The target is a DUF3572 family protein from Alphaproteobacteria. The site of interest is a largely helical surface that mixes hydrophobic, polar and charged side chains.

Target sequence: MDKDRAEIISINCLSFIAADEKYLAGYLNLTGTDIYQLKKNTENPDEMPSILASVLDYLMQNETYLIEFSEVYEVDPTDIQKARRLFPGADLF

The starting minibinder, 65 residues long: EKIVKKFAKLLKKNARAAVEEARKAPKGPPKERGRVHFFARFVLQFFGDDVDDEIVEEAKEYLEQ

Modelled complex:
């Protein structure tokens, strides 16, 4: 998978989970952060790859959210798995 | 740095697409779980205090119809 494609998918994932208060709250709780810190991290090129990786991980562990994202953005769920491999920490806990 | 600029560019592209889709829809409540609704909420939550961003202004107009 092209790195540009992976970045587009992951950025769309971020916008998707941040748009719904339920999805966003779950993500912030899982990662131990808040919306202010998340916004700051997306402005930091050293932090952005880790943010995108964590967003993909969040969707992949939540099958219902993953299916909804795939339908709304017309992305194959397997492409989400492929995109995750291009970001740091592919062997996370 | 380039990934941060790509992030901002894709958000602007998606915001314009969402606003244009909303302008095509018949007058009435916006789709509650459609792409346009999701993106407008994201813009306000994420960039709501960034008044220089035209994406924020478009999202405000959509949600306040």
């Amino acid at each position: 998978m092209d790195k540009d494609r992976a970045e587009i998918i992951s950025i769309n994932c971020l916008s998707f989970i941040a748009a719904d208060e339920k999805y966003l709250a779950g993500y912030l709780n899982l990662t131990g952060t808040d919306i202010y810190q998340l916004k700051k991290n997306t402005e930091n090129p050293d932090e952005m790859p880790s943010i995108l990786a964590s967003v993909l991980d969040y969707l992949m562990q939540n099958e219902t959210y993953l299916i909804e994202f795939s339908e709304v953005y017309e992305v194959d769920p397997t492409d989400i798995q492929k995109a995750r491999r291009l970001f740091p920490g592919a062997d996370l806990f | 740095e380039k990934i941060v600029k790509k992030f901002a560019k894709l958000l602007k592209k998606n915001a314009r697409a969402a606003v244009e889709e909303a302008r095509k829809a018949p007058k009435g409540p916006p789709k509650e779980r459609g792409r346009v609704h999701f993106f407008a909420r994201f813009v306000l939550q994420f960039f709501g205090d960034d008044v220089d961003d035209e994406i924020v202004e478009e999202a405000k107009e959509y949600l306040e119809q």

Every structure and binding outcome here comes from prediction, with nothing measured in an experiment. Each design makes substitutions in the parent sequence, meaning the best binder so far. Residues belong to the binder unless identified as the target's.

## Design 1: Arg33His

Q: The starting binder has no reliable placement on the target, so Arg33 in helix 2 has no contacts to assign. What does Arg33His do?

A: By the model, this design is less likely to bind, and the parent sequence stays. Placement remains uncertain, leaving no contacts to explain the drop.

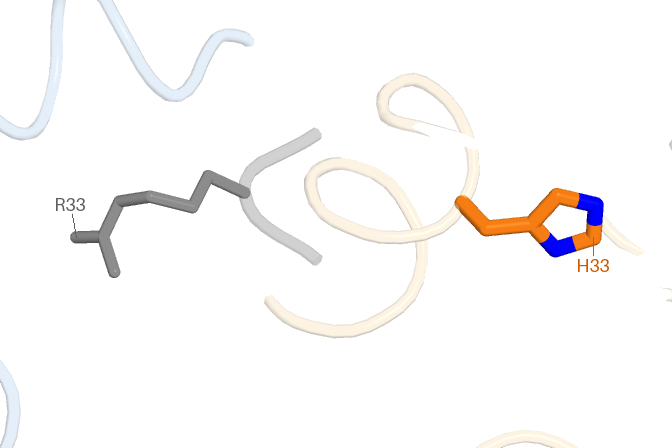
Arg33His, with the old binder overlaid on the new pose, the old side chain gray and the new orange; target residues, blue elsewhere, are too distant to appear. Dashes in these pictures mark polar contacts in a single prediction; some don't hold up in repeat predictions, and the text doesn't count them.

## Design 2: Phe7Tyr

Q: Phe7 in helix 1 likewise has no dependable contacts. What happens when Phe7Tyr adds a hydroxyl to its ring?

A: Predicted binding becomes less likely, so Phe7 stays. The binder still lacks a reliable placement, and the cause is unclear.

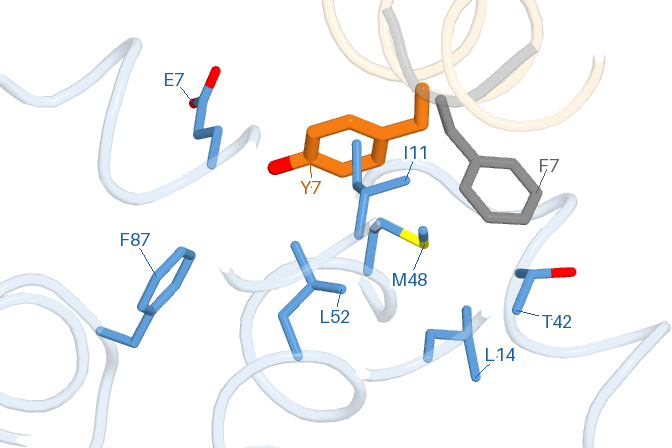
Phe7Tyr among target residues including Ile11, Leu14, Thr42 and Met48.

## Design 3: Phe46Leu

Q: Phe46 in helix 2 also has no assignable partners. How does Phe46Leu fare?

A: The model finds it far more likely to bind, and it becomes the parent sequence. The binder now takes a defined position, with Leu46 against target Lys39. Leucine may fit along the lysine's hydrocarbon stem where a rigid ring cannot.

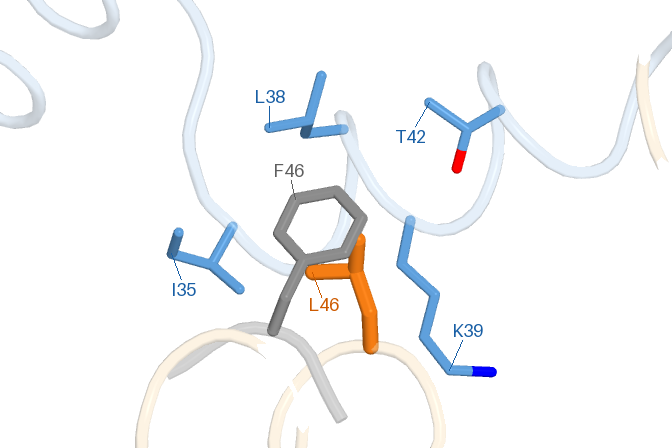
Phe46Leu beside target Ile35, Leu38, Lys39 and Thr42.

## Design 4: Phe38Asn/Phe39Leu

Q: In helix 2, Phe38 touches target Ala18, Ala19, Asp20, Glu21 and Leu24, while Phe39 touches target Ser15, Ala18 and Ala19. What comes of Phe38Asn/Phe39Leu?

A: The pair is more likely to bind, by the model, and both substitutions carry forward. Asn38 rests on target Ala19 and hydrogen-bonds to its backbone, while Leu39 meets target Ser15. Smaller side chains may suit this partly polar patch, though neither substitution can be credited alone.

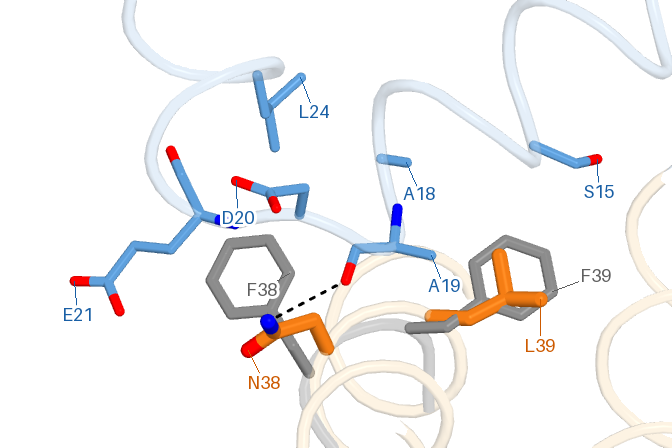
Phe38Asn/Phe39Leu with target Ser15, Ala18, Ala19, Asp20, Glu21 and Leu24.

## Design 5: Leu46Val

Q: Leu46 lies against target Lys39. What does shortening it with Leu46Val do?

A: It lowers the modelled likelihood of binding, so Leu46 remains. Val46 still touches target Lys39. Leucine may offer the best size between phenylalanine and valine, and it generally suits helices better than valine does.

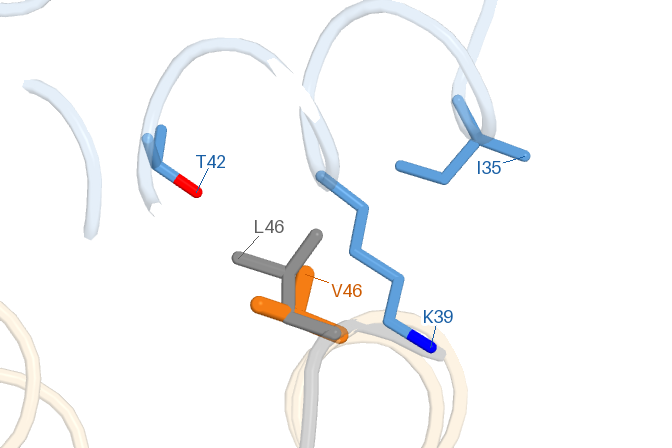
Leu46Val near target Ile35, Lys39 and Thr42.

## Design 6: Phe42Met

Q: Phe42 in helix 2 sits among target Leu14, Ala18, Leu24, Ile35 and Leu38. How does Phe42Met compare?

A: This design is far less likely to bind, by the model, and is dropped. The binder loses its defined placement, suggesting that flexible methionine cannot fill this hydrophobic pocket as the flat ring does.

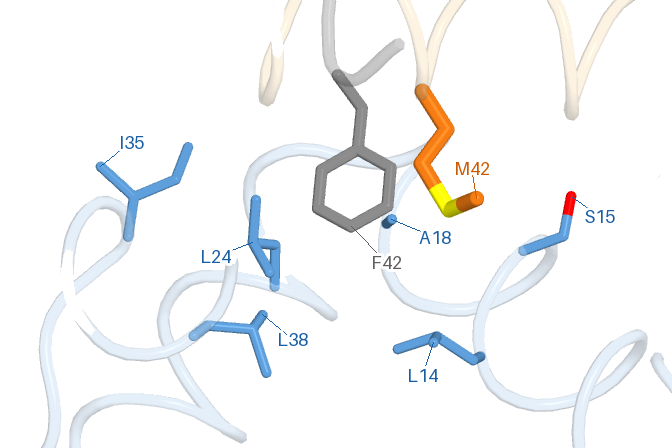
Phe42Met amid target Leu14, Ala18, Leu24, Ile35 and Leu38.

## Design 7: Arg35His/Gln45Leu

Q: Along helix 2, Arg35 contacts target Ala19 and Gln45 contacts target Ile35. What follows from Arg35His/Gln45Leu?

A: Binding is predicted to be far less likely, and the parent sequence stands. No reliable complex emerges, so the loss cannot be traced to a particular contact or substitution.

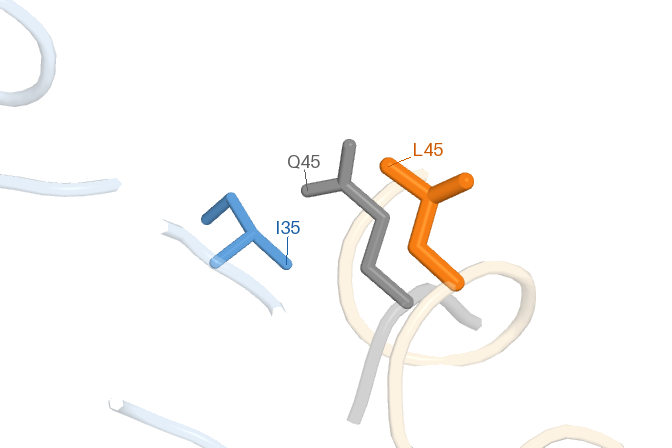
Gln45Leu beside target Ile35, with the variant overlaid on the earlier pose.

## Design 8: Val4Pro

Q: Val4, early in helix 1, touches target Glu43 and Pro45. What is the effect of Val4Pro?

A: The model rates it more likely to bind, and Pro4 joins the parent sequence. Proline keeps those partners and adds target Met48. Meanwhile, binder Ile3 shifts from target Pro45 to Pro49, and binder Asn14 stops packing against target Ser15. Proline is often tolerated in a helix's first turn, where its ring may steady the approach to the target's loop.

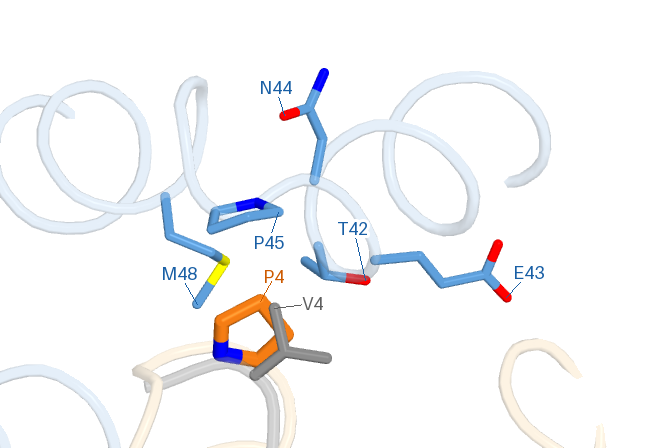
Val4Pro with target Thr42, Glu43, Asn44, Pro45 and Met48.

## Design 9: Pro4Glu/Phe42Leu

Q: Pro4 meets target Glu43, Pro45 and Met48, and Phe42 occupies the hydrophobic pocket. Where does Pro4Glu/Phe42Leu lead?

A: The result is far less likely to bind, by the model, and neither substitution is kept. Placement becomes uncertain. Glu4 might repel target Glu43, and Leu42 might underfill the pocket, but their effects cannot be separated.

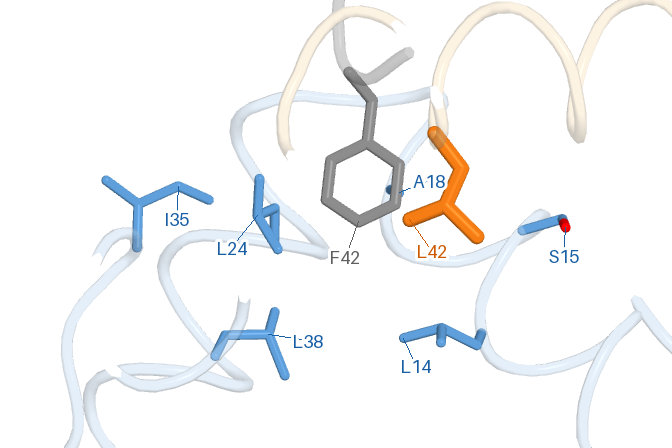
Phe42Leu with target Leu14, Ala18, Leu24, Ile35 and Leu38.

## Design 10: Phe42Trp

Q: Phe42 reaches target Leu14, Ala18, Leu24, Ile35 and Leu38. What if Phe42Trp enlarges the ring?

A: The modelled likelihood of binding falls steeply, so Phe42 stays. Trp42 hydrogen-bonds to the backbone of target Ala18 and reaches target Lys39, but loses target Leu14 and Leu24. Binder Leu39 and Gln45 also lose their packing against target Ser15 and Ile35, respectively. Tryptophan seems too large to seat properly.

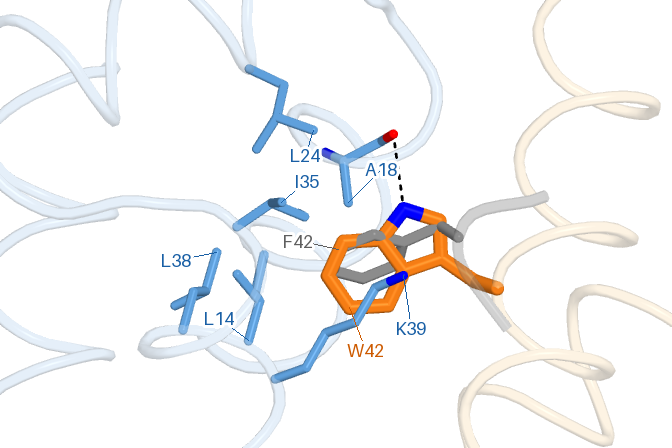
Phe42Trp among target Leu14, Ala18, Leu24, Ile35, Leu38 and Lys39.

## Design 11: Leu10Phe

Q: Leu10 in helix 1 rests against target Ile8 and Ile11. How does Leu10Phe fare?

A: By the model, it is far less likely to bind, and it is set aside. The binder no longer settles reliably on the target, perhaps because the ring crowds closely packed helices.

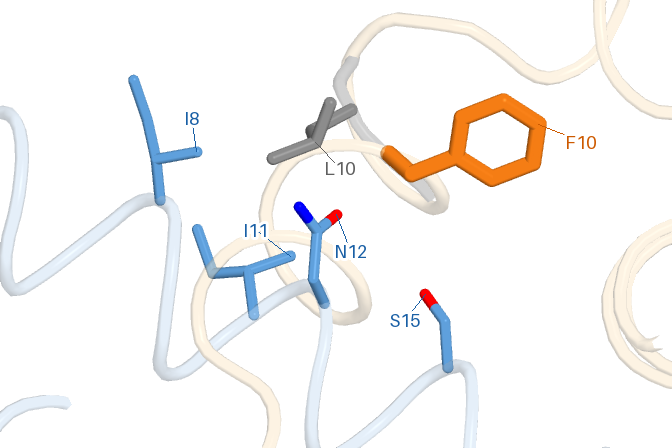
Leu10Phe overlaid on the earlier pose, near target Ile8, Ile11, Asn12 and Ser15.

## Design 12: Leu10Ile/Ala59Val

Q: Leu10 touches target Ile8 and Ile11, whereas Ala59 in helix 3 has no consistent target partner. What does Leu10Ile/Ala59Val do?

A: Predicted binding becomes more likely, and both enter the parent sequence. Ile10 keeps the same partners, and Val59 gains none. Elsewhere, Ile3 returns from target Pro49 to Pro45, Asn14 regains packing against target Ser15, Leu39 adds target Ala19, and Lys31 loses a salt bridge to target Glu68. Either substitution could be behind this apparent resettling.

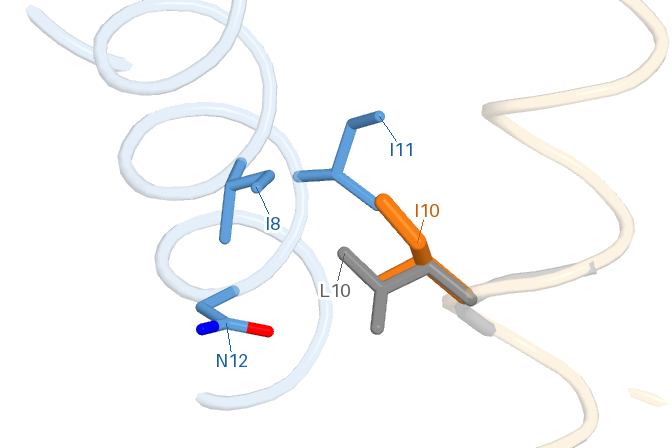
Leu10Ile beside target Ile8, Ile11 and Asn12.

## Design 13: Lys5Glu

Q: Lys5 in helix 1 makes no lasting target contact. What happens when Lys5Glu reverses its charge?

A: The design is about as likely to bind, by the model, and Lys5 is retained. Glu5 finds no regular partner either, which probably explains the tolerance.

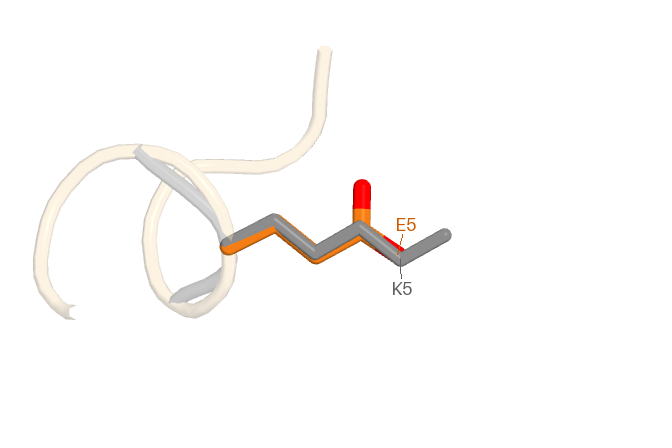
Lys5Glu, with no target residue near enough to show.

## Design 14: His37Arg/Arg41Lys

Q: In helix 2, His37 has no consistent target contact and Arg41 only grazes target Glu21. How does His37Arg/Arg41Lys compare?

A: The predicted likelihood of binding hardly moves, and the parent sequence stays. Neither new residue holds a target contact, suggesting both lie outside the main interface.

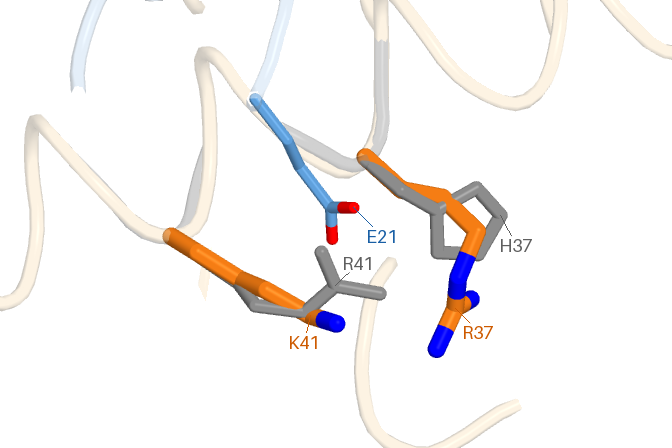
His37Arg/Arg41Lys with target Glu21.

## Design 15: Arg16Gln/Leu44Ile

Q: Neither Arg16 in helix 1 nor Leu44 in helix 2 regularly touches the target. What comes of Arg16Gln/Leu44Ile?

A: The model judges it less likely to bind, so both are dropped. The new residues also lack steady target partners, and the contacts do not explain the decline.

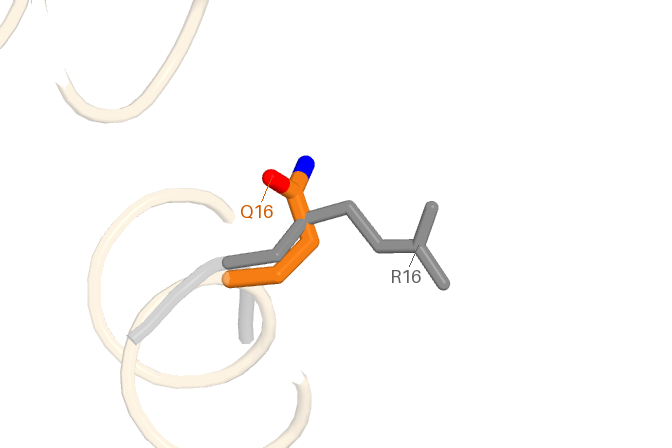
Arg16Gln, with no target residue close enough to draw.

## Design 16: Ile3Leu/Arg35Lys

Q: Ile3 in helix 1 touches target Glu7, Pro45 and Met48, while Arg35 touches target Ala19. What does Ile3Leu/Arg35Lys do?

A: Binding is about equally likely, by the model, and the parent sequence is kept. Leu3 trades target Pro45 for Pro49 and Leu52, while Lys35 keeps target Ala19 and forms a salt bridge with target Glu68. These changes may be minor or may offset each other.

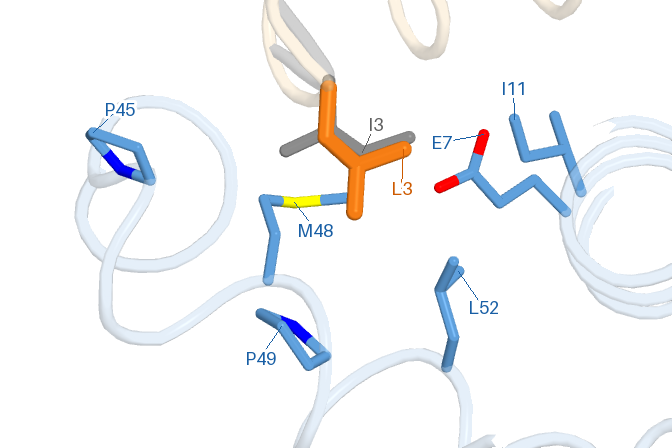
Ile3Leu with target Glu7, Ile11, Pro45, Met48, Pro49 and Leu52.

## What this target wants

Design 12 is the overall best, carrying Val4Pro/Leu10Ile/Phe38Asn/Phe39Leu/Phe46Leu/Ala59Val. The model places it confidently and finds it far more likely to bind than the starting binder.

Final sequence: EKIPKKFAKILKKNARAAVEEARKAPKGPPKERGRVHNLARFVLQLFGDDVDDEIVEEVKEYLEQ

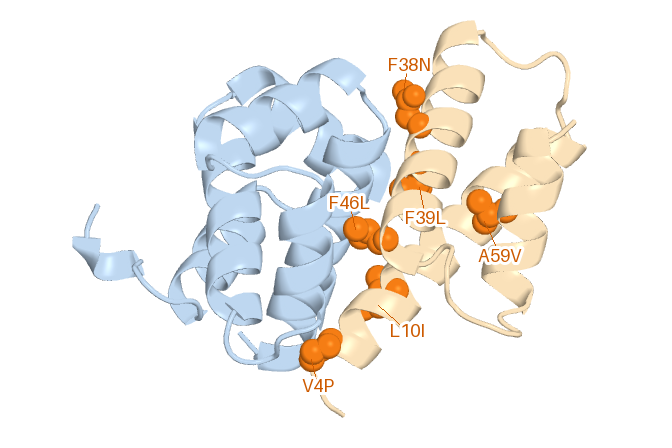
The final complex, with the target pale blue, the binder pale orange and the substituted side chains as orange spheres.

The predictions favor a closely fitted hydrophobic face across helices 1 and 2. Phe42 fills the pocket of target Leu14, Ala18, Leu24, Ile35 and Leu38, while medium-sized Leu46 lies against target Lys39. Phe7, Ile10 and Leu11 gather around target Ile11, and Ile3 and Pro4 cover target Pro45.

Polar contacts border this face. Lys6 forms salt bridges with target Asp4 and Glu7, and Asn14 hydrogen-bonds to target Asn12 and Ser15, although neither binder position is varied here. Near target Ala19, Asn38 and Leu39 together are preferred to a pair of phenylalanines.

The predictions argue against phenylalanine at binder positions 10 and 46, valine at 46, and methionine or tryptophan at 42. They favor side chains that match the available space, since an added hydrogen bond does not appear to compensate for a poorly filled pocket.